Interviewer: The target is an ANTAR domain-containing protein from Streptomyces: MTQHEEPAEKIEELQAEVAQLRQALASHAVVDQAIGVVIALSGLTPERGWEVLRTVSQHTNIKLRDVARHVVRWPDAGSLPTDIRRALRRALVEARAVHGGRSLVDPDQRCRGRDGALSGKTE

The starting minibinder is: SPIEEFAKKNIRIQQKNGPDYKKAGEDLTKAYKEALKTSGFSEKERKRAKAAHEFFQYFSKKRNKLLSQ

A model of the two together, with the target as the first chain:
């Protein structure tokens, strides 16, 4: 006669998973905190503040969460790392100058020559 | 700058209170009212502080709601 796994063990496993998910949710708060800093520095909306942080991450090649961690550690460290601070300042200037990041459009919908140039049919 | 110090204080308040997002929200409100009285914000800085305060309050309320479900 073997013992059966009881529902109580499954409930405990699910409860542990819920606690883990709650902890992960709390640990993601760091990006939200960094967005708040960006709003204070710039007055951007939260969505635009998120895009500023994403731009900093792209320009520095530092993962977004790590950029946010640096911003949140700022009170204790006394400063931001130089590359992050410069990228943040630049991204803030650009975000305030353009609405949504596409002012120039350079998107460059110049002519459609790019379509033809990339027809891709190479021989 | 005064707006940078305000932002730092908001982060410290959130770190200090951890998962007690209700207490954090109360302390954030105190810090915001004190900063408006004492920090000498320009008009532009005051608007930024208000926007940041509203976001930190929204964040605290949203996180508190999610953790209580």
């Amino acid at each position: 006669m073997t013992q059966h796994e009881e529902p109580a063990e499954k409930i405990e496993e699910l409860q542990a998973e819920v606690a883990q998910l709650r902890q992960a949710l709390a640990s993601h708060a760091v990006v939200d905190q960094a967005i708040g800093v960006v709003i204070a520095l710039s007055g951007l909306t939260p969505e635009r503040g998120w895009e500023v942080l994403r731009t900093v991450s792209q320009h520095t090649n530092i993962k977004l969460r790590d950029v946010a961690r640096h911003v949140v550690r700022w009170p204790d460290a006394g400063s931001l790392p130089t590359d992050i601070r410069r990228a943040l300042r630049r991204a803030l200037v650009e975000a305030r100058a353009v609405h949504g990041g596409r002012s120039l459009v350079d998107p460059d919908q110049r002519c459609r020559g790019r379509d033809g140039a990339l027809s891709g049919k190479t021989e | 700058s005064p707006i940078e110090e305000f932002a730092k204080k908001n982060i410290r308040i959130q770190q200090k209170n951890g998962p007690d997002y209700k207490k954090a929200g109360e302390d954030l409100t105190k810090a915001y009212k004190e900063a408006l009285k004492t920090s000498g914000f320009s008009e532009k800085e005051r608007k930024r502080a208000k926007a940041a305060h509203e976001f930190f309050q929204y964040f605290s309320k949203k996180r508190n709601k999610l953790l209580s479900q």

All structures and effects here come from comparing computed predictions, not from measurements.

In the binder's third helix, Arg48 lies along target residues Ala40 to Gly43 and hydrogen-bonds to Leu41's backbone, while Ala52 touches target Ile39 and Ala40. Is the effect of R48H with A52V on affinity positive, negative, or null?

Designer: Negative, as predicted, so the start remains our reference. No reliable pose emerges. Losing arginine's hydrogen bond or crowding position 52 could each be responsible.

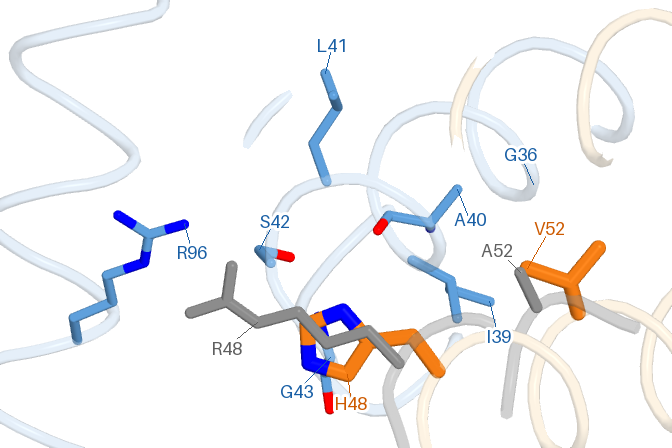
R48H and A52V near target Ile39 to Gly43, with old side chains gray, new ones orange and target residues blue. Here and below, any dashes link polar atoms that lie close in one sampled model; the discussion ignores those that don't recur across predictions.

Interviewer: Binder Phe59 touches target Ala29 and Asp32; binder Arg63 salt-bridges to that aspartate and hydrogen-bonds to target Leu25's backbone. Is the binder worse than the reference after F59W and R63M?

Designer: Yes, it is predicted to bind worse, and its placement is uncertain. Methionine cannot keep those polar bonds, though tryptophan's bulk may also matter.

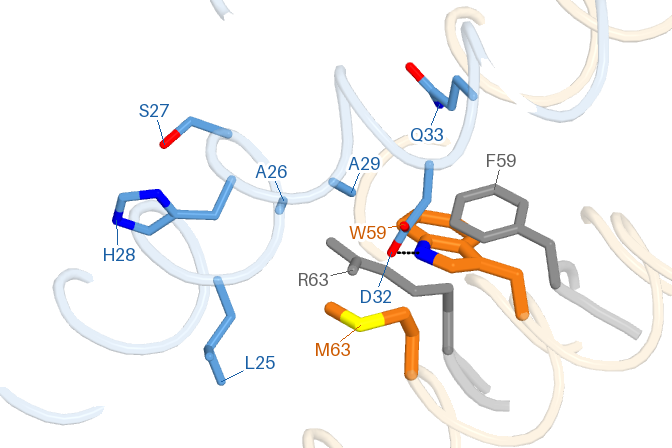
F59W and R63M near target Leu25, Ala29 and Asp32.

Interviewer: Binder Phe55 covers target Asp32, Ile35, Gly36, Ile39 and Pro46, and its neighbour Phe56 also meets Gly36. F55Q with F56Y: good idea or bad idea for binding?

Designer: Bad idea; predicted binding drops. Glutamine keeps only target Ile39 and Pro46. Tyrosine hydrogen-bonds to the target backbone at Gln33 and Val37, but that probably cannot repay the lost nonpolar packing.

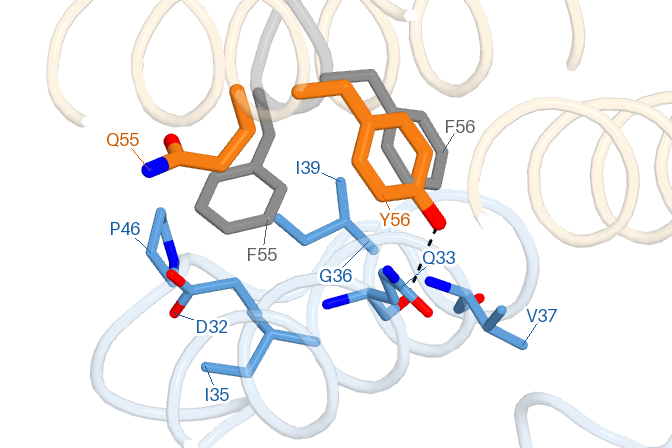
F55Q and F56Y near target Gln33, Val37, Ile39 and Pro46.

Interviewer: Is the binder improved by F55G alone, which removes the ring from that same patch?

Designer: It appears not; modelled binding worsens sharply, with no dependable pose. This isolates Phe55 as important. Glycine presumably leaves the patch uncovered and may loosen the helix.

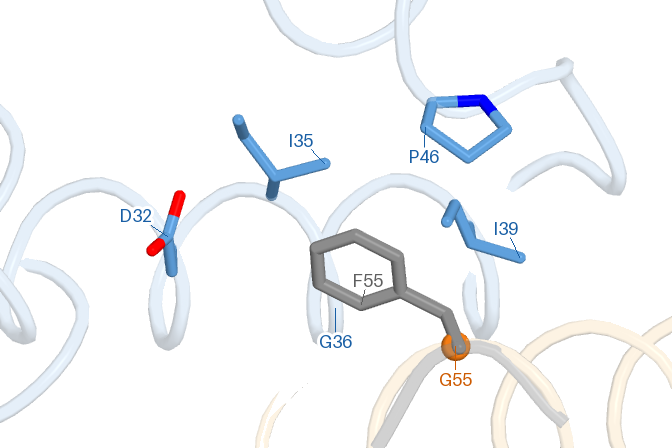
F55G laid onto the reference pose, near target Ile35, Ile39 and Pro46.

Interviewer: Binder Arg63 pairs with target Asp32, and binder Leu67 rests against target Arg22. With R63E and L67H, would you call the binder stronger or weaker?

Designer: Weaker, by prediction. Glutamate only grazes target Ala29, and histidine finds no lasting partner. An acid near Asp32 probably turns attraction into repulsion, though losing leucine may contribute.

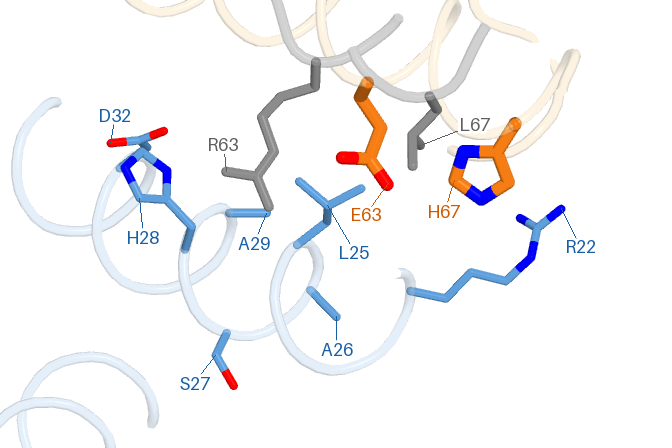
R63E and L67H near target Arg22, Ala29 and Asp32.

Interviewer: Ile3, in the binder's first helix, touches target Ala40, as does binder Arg48. Is the effect of I3W with R48L positive, negative, or null?

Designer: Strongly negative in the prediction, leaving no trustworthy pose. Leucine's side chain cannot hydrogen-bond to the target backbone, and tryptophan may be too large.

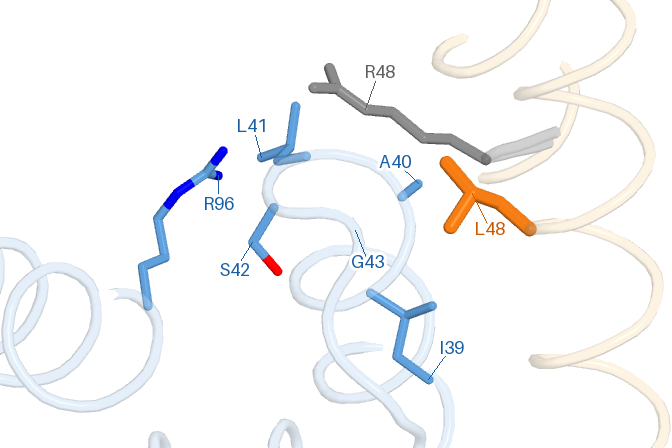
R48L near target Ala40, Leu41, Ser42 and Gly43.

Interviewer: Arg12, in the binder's first helix, leans on target Pro75 and hydrogen-bonds to its backbone. Is the binder worse after R12E?

Designer: No, it is expected to bind about the same, and the reference stays. Glutamate makes no persistent contact, and binder Leu67 leaves target Arg22, so these interactions seem dispensable.

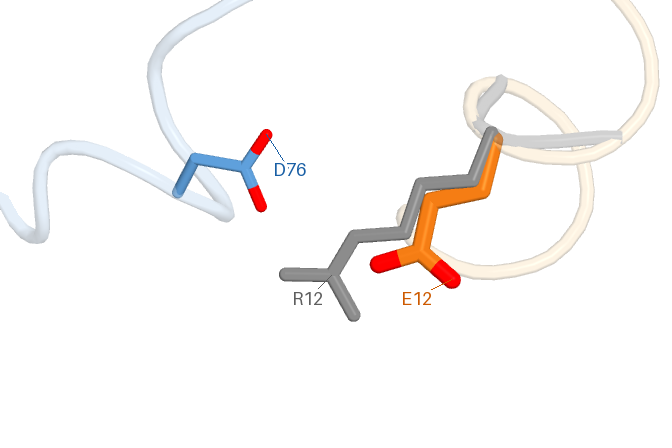
R12E near target Asp76, with the old binder laid onto the new pose.

Interviewer: Binder Ala51 just brushes target Ile39, part of the patch under binder Phe55. A51L with F55K: good idea or bad?

Designer: Bad; computed affinity falls steeply, and the mutant cannot be placed reliably. Lysine's charge probably suits that largely nonpolar patch poorly, although leucine's share is unknown.

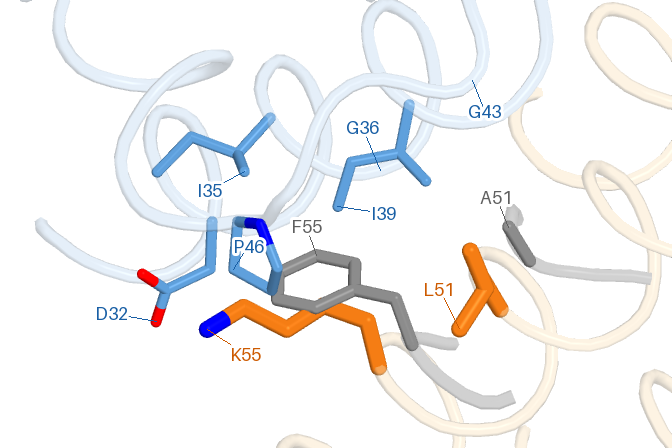
A51L and F55K near target Ile35, Ile39 and Pro46.

Interviewer: Binder Ala7 lightly touches target Val37 and Ala40, while binder Ala52 sits against target Ile39 and Ala40. Do A7V and A52W improve the binder?

Designer: It appears not; predicted binding is far worse. Without a credible pose, I can only infer that larger side chains hold the helices off the target.

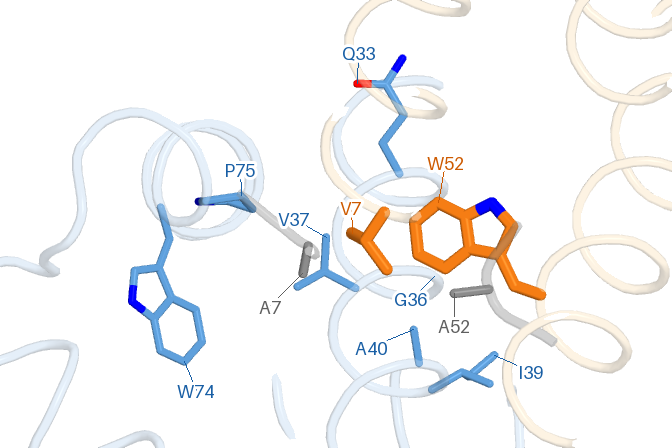
A7V and A52W near target Val37, Ile39 and Ala40.

Interviewer: Binder Arg12 and Arg48 hydrogen-bond to the target backbone at Pro75 and Leu41, respectively. Would R12M with R48V make a stronger or weaker binder?

Designer: Much weaker, as modelled, with no settled pose. Position 12 tolerates glutamate, while every mutant replacing Arg48 fares worse, so I suspect R48V, though it is not isolated.

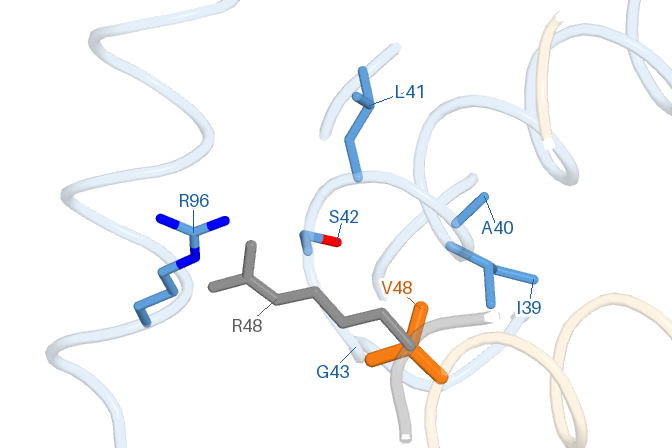
R48V near target Ala40, Leu41, Ser42 and Gly43.

Interviewer: Binder Gln15 skims target Val72, a helical turn from where binder Arg12 meets target Pro75. Is the effect of R12Y with Q15Y positive, negative, or null?

Designer: Negative, by a large predicted margin. The pose is too uncertain for contacts to explain it; perhaps two rings crowd this edge.

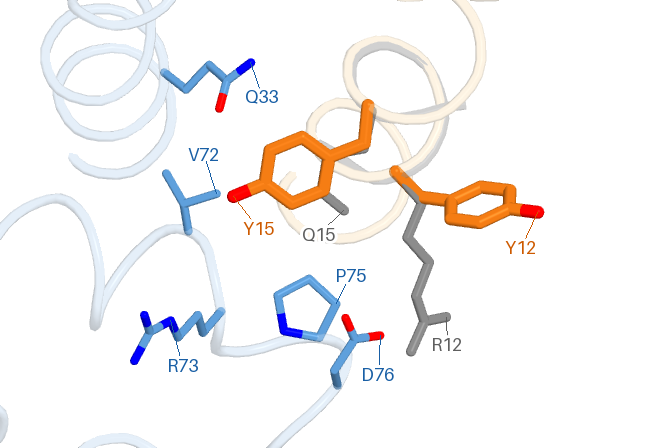
R12Y and Q15Y laid onto the reference pose, near target Gln33, Val72 and Pro75.

Interviewer: Ile11, in the binder's first helix, nestles against target Val37, Val72 and Pro75. Is the binder worse after I11L?

Designer: No, it is predicted to bind better, and this mutant becomes the reference. Leucine touches the same residues, while binder Phe59 and Leu67 lose target Ala29 and Arg22, respectively. Contacts alone don't explain the gain; leucine may fit better or favor the helix more.

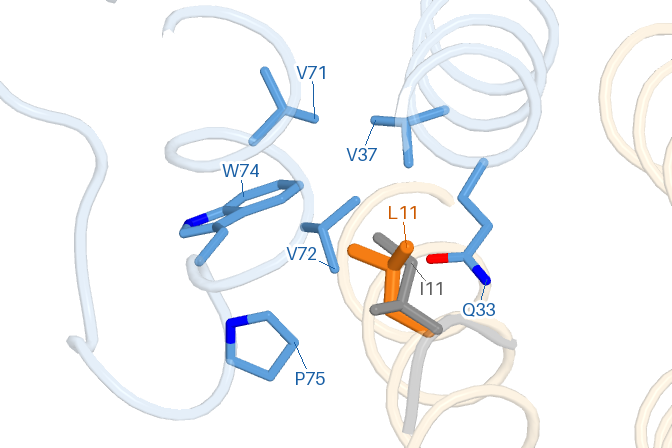
I11L near target Val37, Val72 and Pro75, with the old binder laid onto the new pose.

Interviewer: Binder Arg63 now touches target Ala29, hydrogen-bonds to His28's backbone and salt-bridges to Asp32. Binder Asn64 has no stable target partner. R63Y with N64A: good idea or bad?

Designer: Good idea; predicted affinity rises, and both join the reference. Tyrosine lies against target Leu25, His28 and Ala29 and hydrogen-bonds to Asp32, plausibly adding packing while keeping a polar link. Binder Tyr21, Phe59 and Leu66 pick up target Ala29, Gln33 and Leu25, respectively. Alanine stays off the target but may stabilize the helix, so either mutation could help.

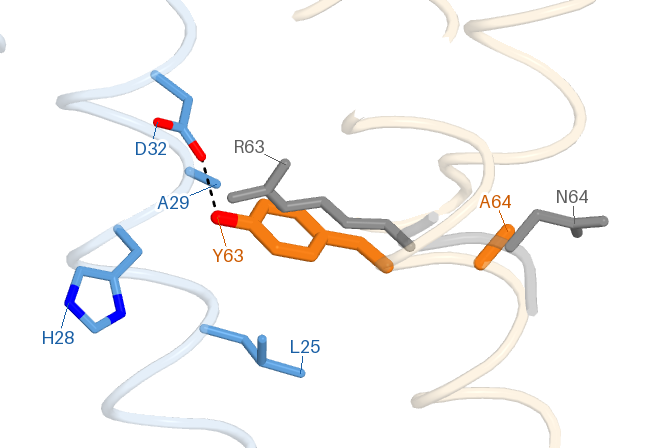
R63Y and N64A near target Leu25, His28, Ala29 and Asp32.

Interviewer: Binder Phe56 rests on target Gly36, and binder Phe59 on target Asp32 and Gln33. Is the binder improved by F56N with F59K?

Designer: It appears so in the prediction, and both carry forward. Lysine salt-bridges to target Asp32, asparagine only grazes Gly36, and binder Gln14 loses its hydrogen bond to target Gln33. Restoring a positive partner for Asp32 may outweigh the losses, but the mutations are not separated.

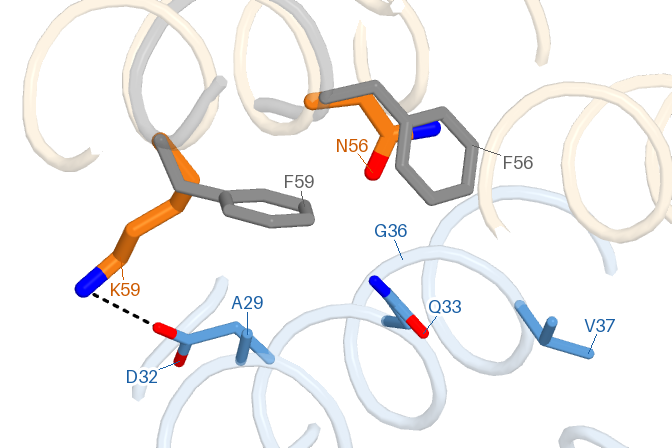
F56N and F59K near target Asp32, Gln33 and Gly36.

Interviewer: Lys8, in the binder's first helix, lies across target Trp74 and Pro75. Would K8L make it stronger or weaker?

Designer: Neither; computed binding is comparable, so lysine stays. Leucine meets the same residues, suggesting that either side chain's carbon atoms can cover those rings.

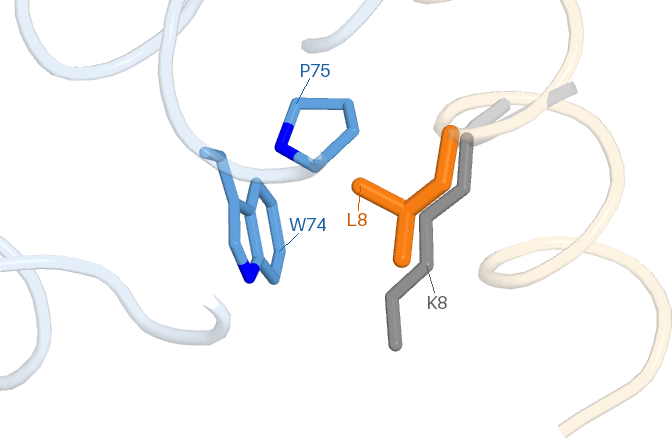
K8L near target Trp74 and Pro75.

Interviewer: Binder Ala52 still contacts target Ile39 and Ala40. Is the effect of A52G positive, negative, or null?

Designer: Essentially null, as predicted, so alanine stays. Glycine only skims target Gly36, Ile39 and Ala40, and binder Arg48 loses its packing against target Ala40 and Leu41. The methyl group apparently adds little.

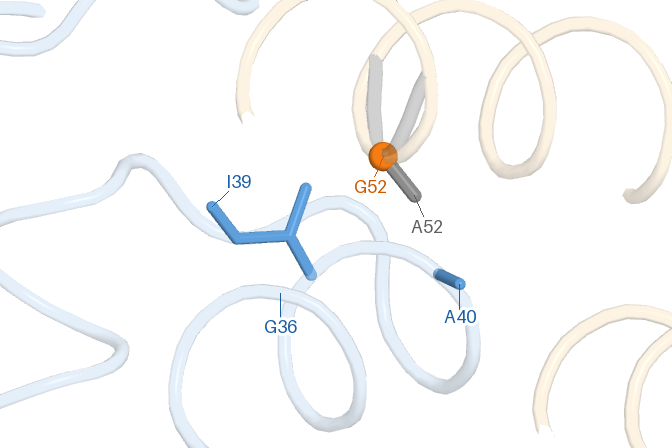
A52G near target Gly36, Ile39 and Ala40, with the old binder laid onto the new pose.

Interviewer: Which design ranks best overall?

Designer: The one carrying I11L, F56N, F59K, R63Y and N64A. It has a confidently modelled interface and is predicted to bind far better than the start: SPIEEFAKKNLRIQQKNGPDYKKAGEDLTKAYKEALKTSGFSEKERKRAKAAHEFNQYKSKKYAKLLSQ

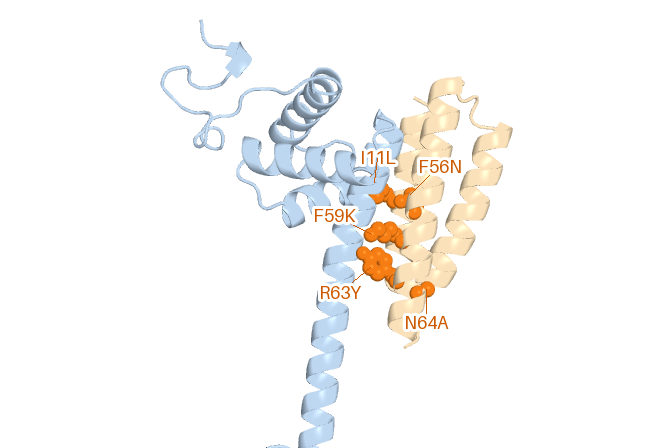
The final complex, with the target pale blue, the binder pale orange and side chains that differ from the start as orange spheres.

Interviewer: What does this target want from a binder?

Designer: The predictions favor nonpolar packing with well-placed polar partners. That means phenylalanine at binder position 55 over target Ile35, Gly36, Ile39 and Pro46, and leucine at 11 against target Val37, Val72 and Pro75. Paired mutations also point to arginine at 48, reaching target Leu41's backbone, and to lysine at 59 and tyrosine at 63 around target Asp32, accompanied by asparagine at 56 and alanine at 64.

Binder positions 8 and 12 tolerate some change, and 52 seems best kept small. The predictions argue against removing the ring at 55 and, less certainly, against replacing Arg48, putting an acid at 63, or adding tyrosines at both 12 and 15.